Nanobody variants against a mycobacterial STAS domain-containing protein

Target, a STAS domain-containing protein from Mycobacteriaceae: MPSIDHLTFSTEWLAPYEVRITVAGSVDAANAATLEEYVLRRGANSRRLTLDMTGVDFLSTAGFSVLCVISERCVRANVDWTLVSNPTVRRVLDVCDPHLTLPLAS

Starting nanobody, numbered sequentially along its chain: QLQLVESGGGLVQAGGSMRLSCAASGTISNYGMGWHRQAPGKQRELVAKILRSRTKYDDSVKGRFTISRDNTKNTVYLQMNSLKVEDTAVYYCAANRSFLPDETYWGQGTQVTVSS

Nothing here was measured; all structures and outcomes are computed predictions.

1. The template, meaning the best design so far, is initially the starting nanobody. F99→G removes a CDR3 ring that rests against target C68, S71 and E72. Predicted affinity falls sharply. The model cannot place the variant reliably, which suggests that the loop, in its present form, needs the ring to seat it.

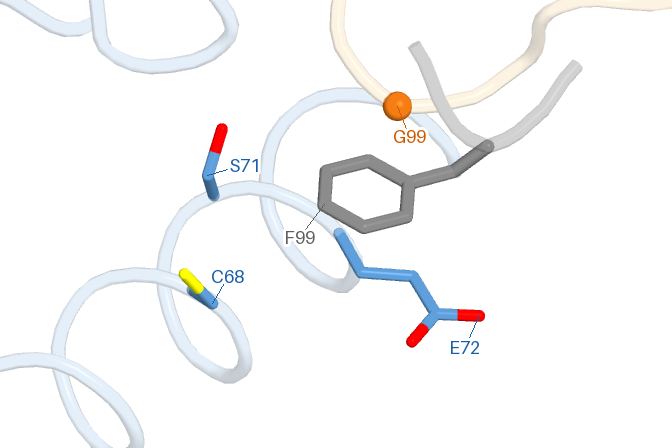
F99→G near target C68, S71 and E72, with the old side chain gray, the new residue orange and the target blue. Dashes in these pictures mark polar contacts in a single prediction; a bond that most other predictions lack is treated as absent in the text.

2. R97→H shortens a CDR3 side chain that lies against V75 in a target helix. The replacement yields a much looser predicted binder. No dependable pose emerges; histidine may lack the reach to cover the valine as arginine does.

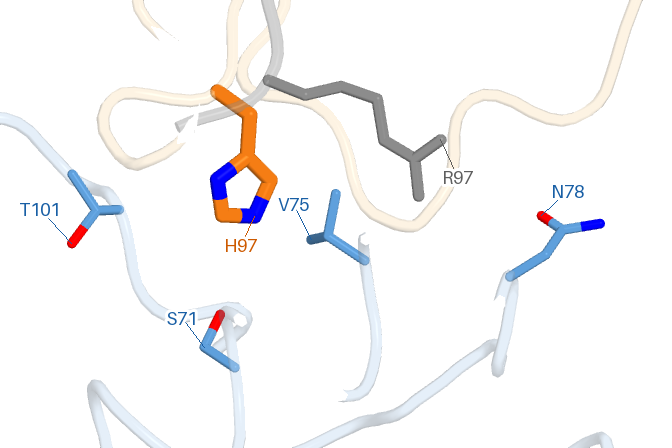
R97→H with target S71, V75, N78 and T101.

3. F99→W enlarges the ring that meets target C68, S71 and E72. The model says this greatly weakens the interface. The binding geometry becomes uncertain, perhaps because an indole is too bulky for the space that holds a phenyl ring.

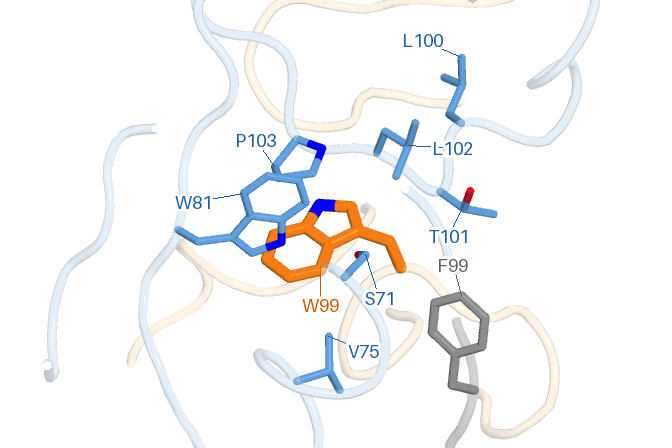
F99→W, laid onto the template's pose, with target S71, V75, W81 and L100 to P103.

4. This trial combines K49→V, S53→W and F99→Y. In the template, K49 hydrogen-bonds to the backbone of target H99, S53 to that of target L104 and A105, and F99 leans on the helix. The combination is likely a major setback. It has no convincing pose, and the lost lysine bond cannot be separated from the added bulk at 53 or the hydroxyl at 99.

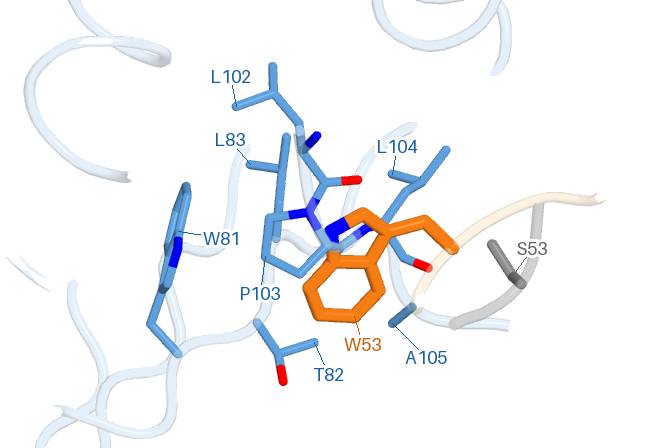
S53→W, laid onto the template's pose, with target W81 to L83 and L102 to A105.

5. N30→M, T55→R and S98→T come together. Binder N30 and T55 only graze target D80 and L100, respectively, while S98 sits against target T101. Predicted affinity decreases steeply relative to the template. The complex is too uncertain to interpret, and these modest original contacts do not explain the loss.

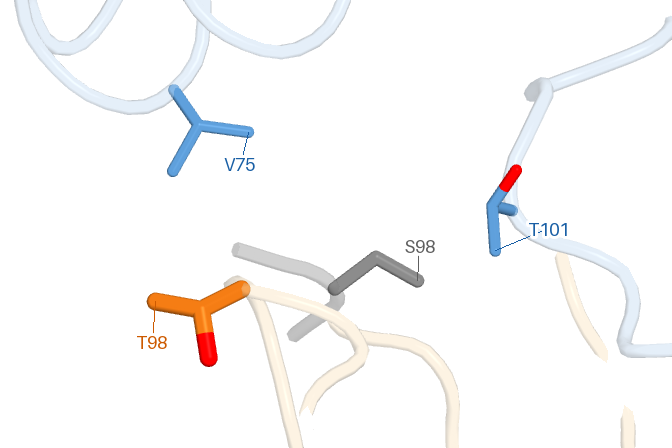
S98→T with target V75 and T101.

6. K56→R keeps the positive charge of a CDR2 residue lying against target L100. The predicted consequence is weakened binding. No reliable pose shows why, though the broad guanidinium group may fit this target loop less well than a slender lysine.

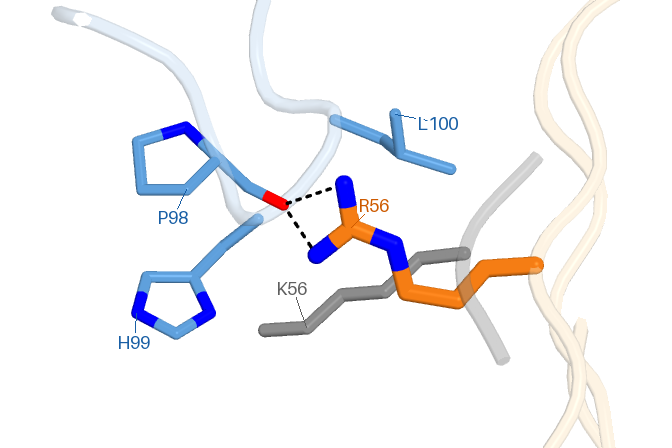
K56→R with target P98, H99 and L100.

7. S29→R puts a long, cationic side chain at a CDR1 position with no lasting target contact. Predicted affinity rises, and the variant becomes the template. R29 forms a salt bridge with target D80 and a hydrogen bond with target T82, to which binder R52 now also bonds. These links to the target strand probably outweigh repulsion from nearby target R48.

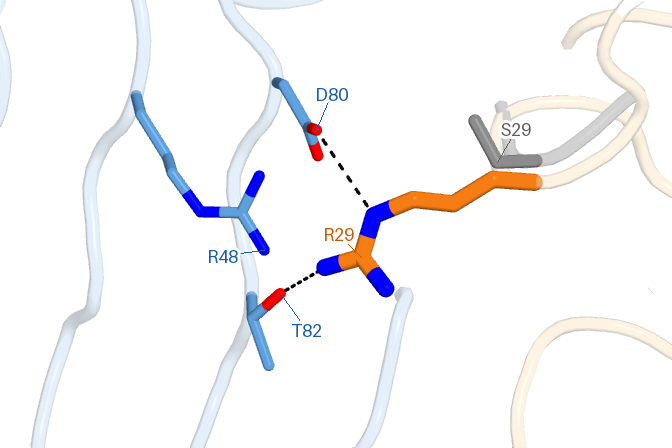
S29→R with target R48, D80 and T82.

8. R97→I offers target V75 a branched hydrocarbon in place of the arginine that touches it. Applied to the template, it yields a far looser binder in the model. The variant finds no settled position. Since histidine also fares badly, the site seems to call for arginine's length or charge, and hydrophobicity alone appears insufficient.

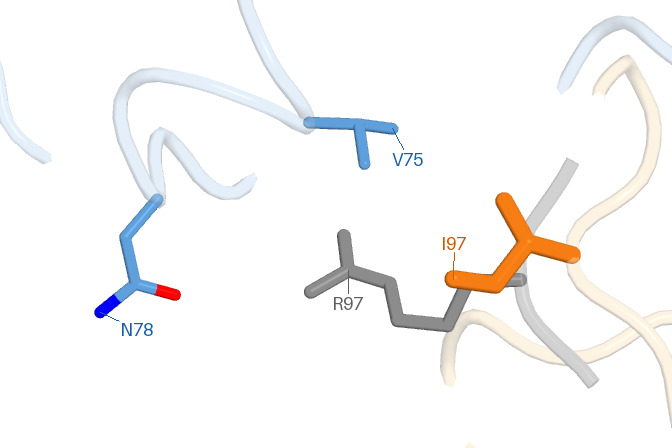
R97→I with target V75 and N78.

9. F99→G is tried with R29 present. Here F99 contacts target S71 and E72, and its backbone hydrogen-bonds to target R76. The model reports a much weaker interface. G99 instead makes a backbone-to-backbone bond with target T101, and binder R97 bonds to the backbone of target V75, while binder K56 loses a bond to target H99. The new bonds apparently cannot replace the ring's packing.

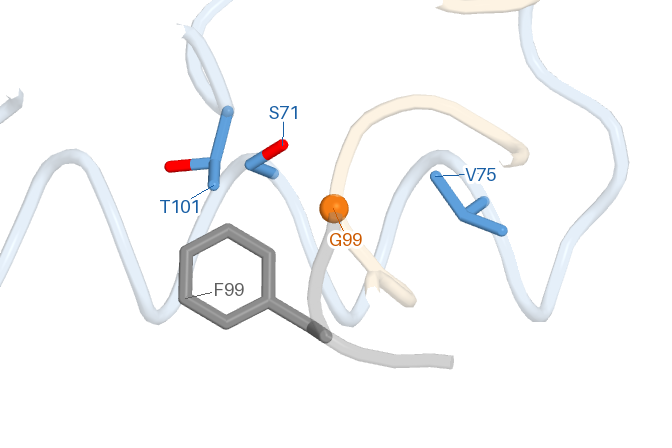
F99→G, with the template laid onto the new pose, near target S71, V75 and T101.

10. R29→D reverses the charge of the residue that pairs with target D80 and bonds to T82. This is predicted to be a severe setback. No trustworthy pose results. Although aspartate could in principle attract target R48, the lost salt bridge and repulsion from D80 probably dominate.

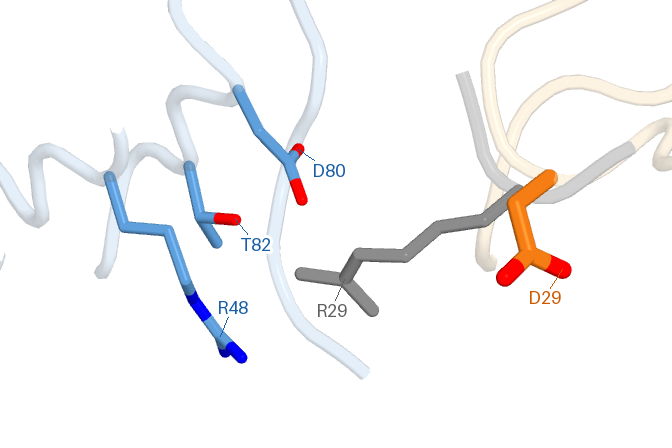
R29→D with target R48, D80 and T82.

11. S53→L replaces a small polar residue that hydrogen-bonds to the backbone of target L104 and A105 and touches S106. Computed affinity drops far below the template's. Leucine lies against A105 and S106 without those bonds. Binder R54 also loses its bond to the target L93 backbone, and binder L100 leaves target R76, although K56 gains a bond to the target P98 backbone. The larger side chain plausibly prevents the two main chains from approaching closely.

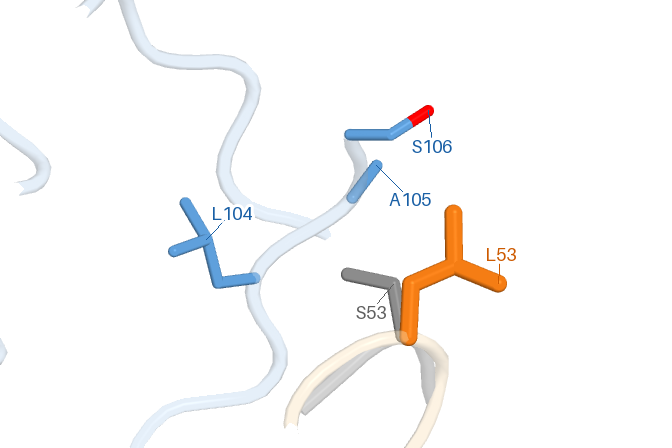
S53→L with target L104, A105 and S106.

12. G32→V, S98→P and F99→G are made together. Binder G32 has no stable target contact, S98 touches target T101, and F99 rests on target S71 and E72. The predicted result is stronger binding, and all three enter the template. V32 brushes target L100, the proline contacts target V75 and T101, and G99 skims T101. Binder K56 gains packing against target P98 but loses its H99 bond, and binder R97 bonds to the V75 backbone. Glycine at 99, harmful alone, is thus acceptable in this company. Proline may stiffen the loop and make the ring dispensable, but no variant separates its contribution from that of V32.

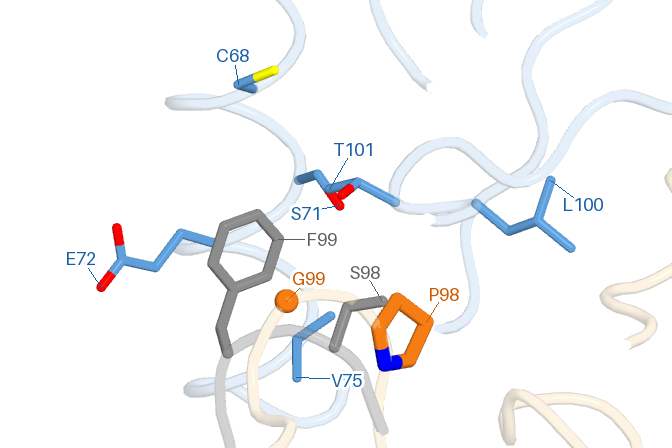
F99→G and S98→P with target C68, S71, E72, V75, L100 and T101.

13. S53→V, R54→H and K56→L alter CDR2. S53 bonds to the backbone of target A105, R54 forms a salt bridge with target D97 and bonds to the D97 and L102 backbones, and K56 lies on target P98 and L100. Predicted affinity goes down. L56 keeps the lysine's packing, V53 touches A105, and H54 touches target L100 and L104, but the polar links disappear. Their loss is the likely cost, though no single replacement can be blamed.

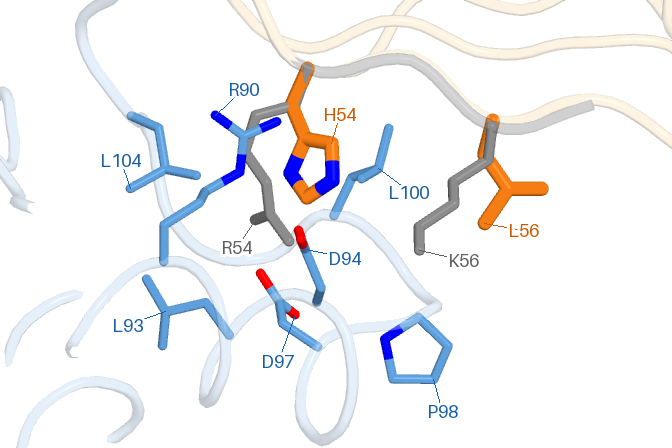
R54→H and K56→L with target residues including L93, D97, P98, L100 and L104.

14. G99→L adds a hydrophobic side chain where glycine only skims target T101. It yields a binder expected to be looser than the template. Leucine reaches target S71, E72 and T101, so the added contacts do not account for the result. The loop may now favor glycine's backbone freedom next to the proline.

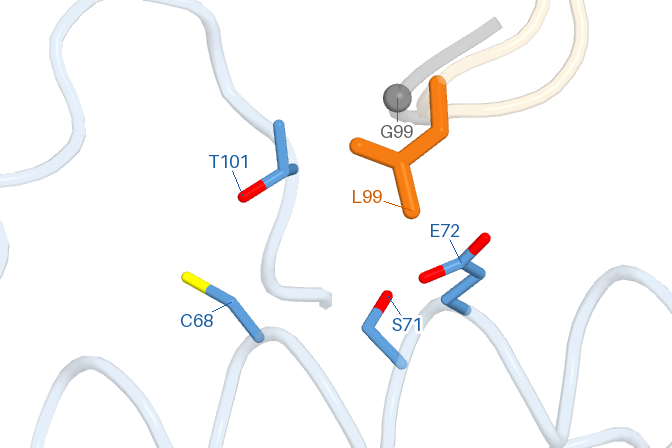
G99→L with target C68, S71, E72 and T101.

15. G99→R puts a long, charged side chain at the same light contact with target T101. According to the model, the interface weakens. Arginine lies against target S71, E72 and T101 without forming a salt bridge to E72. Binder L51 regains contact with T101, and S53 its backbone pairing with target L104. That two such different side chains add contacts yet rank lower suggests a conformational preference for glycine in this template.

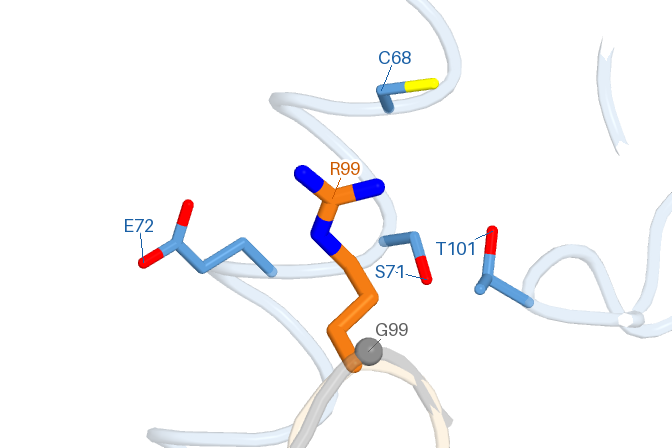
G99→R with target C68, S71, E72 and T101.

16. L51→G removes a CDR2 side chain nestled against target L100 and P103. The replacement is a predicted improvement and is carried forward. G51 hardly reaches L100, but binder K49 gains a hydrogen bond to target H99, and R52 now contacts target L104. In CDR3, R97 loses its bond to the target V75 backbone, and binder P98 no longer touches that valine. Removing bulk may let CDR2 settle more favorably against the target loop.

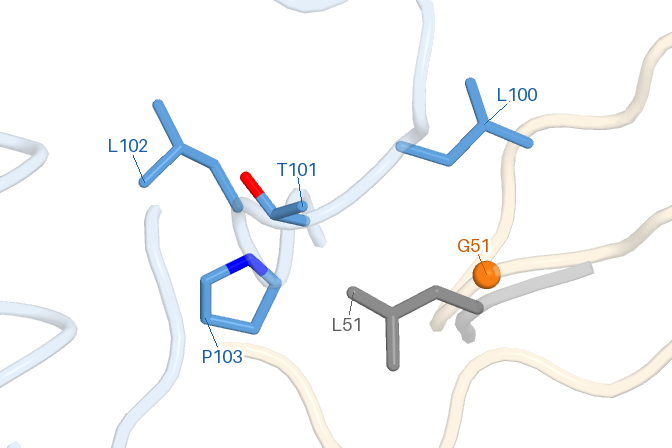
L51→G with target L100, T101, L102 and P103.

17. N96→W, D102→G and E103→D change binder CDR3 residues that make no persistent target contact. Predicted affinity is roughly maintained, and the template stays as it is. The new residues also fail to engage the target, which probably explains the indifference. Binder R54 comes near the like-charged target R90 with no evident net penalty.

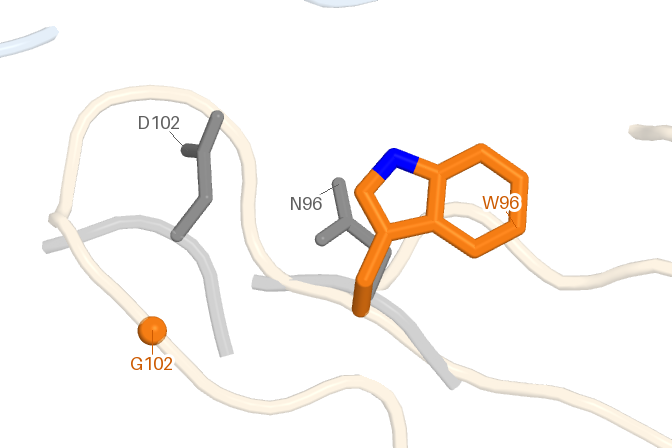
N96→W and D102→G, with no target residue close enough to be drawn.

The best design overall is that of trial 16, carrying S29→R, G32→V, L51→G, S98→P and F99→G. Its interface is modelled with confidence, and it is predicted to bind far better than the starting nanobody.

Final sequence: QLQLVESGGGLVQAGGSMRLSCAASGTIRNYVMGWHRQAPGKQRELVAKIGRSRTKYDDSVKGRFTISRDNTKNTVYLQMNSLKVEDTAVYYCAANRPGLPDETYWGQGTQVTVSS

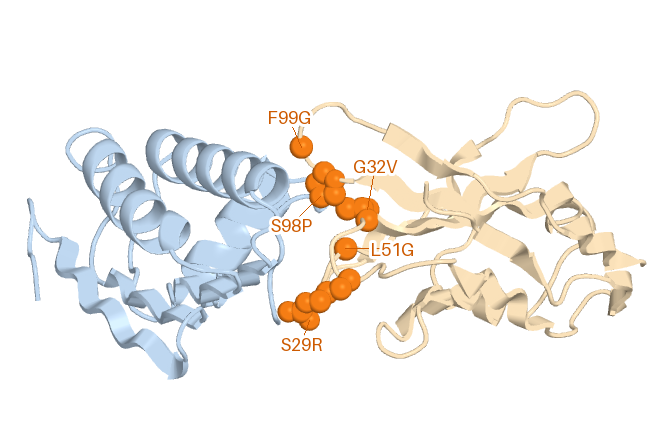
The final complex, with the target pale blue, the binder pale orange and side chains that differ from the start as orange spheres.

Against this target, the predictions favor an interface carried by CDR2 and supported by CDR1. Binder arginines meet the acidic sites: R29 and R52 at target D80 and its neighbor T82, and R54 at target D97. Along the target's terminal loop, the favored binder residues are glycine at 51, a small hydrogen-bonding serine at 53, and lysines at 49 and 56. The case for K49, R52 and R54 rests mainly on their contacts, since none is replaced alone.

In CDR3, the predictions favor arginine at 97 against target V75, followed by proline at 98 against target T101 and glycine at 99, these last two taken together with valine at 32. They disfavor an acid at 29, bulk at 53, arginine at 56, and histidine or isoleucine at 97. Position 99 depends on its surroundings: phenylalanine is preferred in the original loop, whereas glycine outranks leucine and arginine once the binder carries V32 and P98.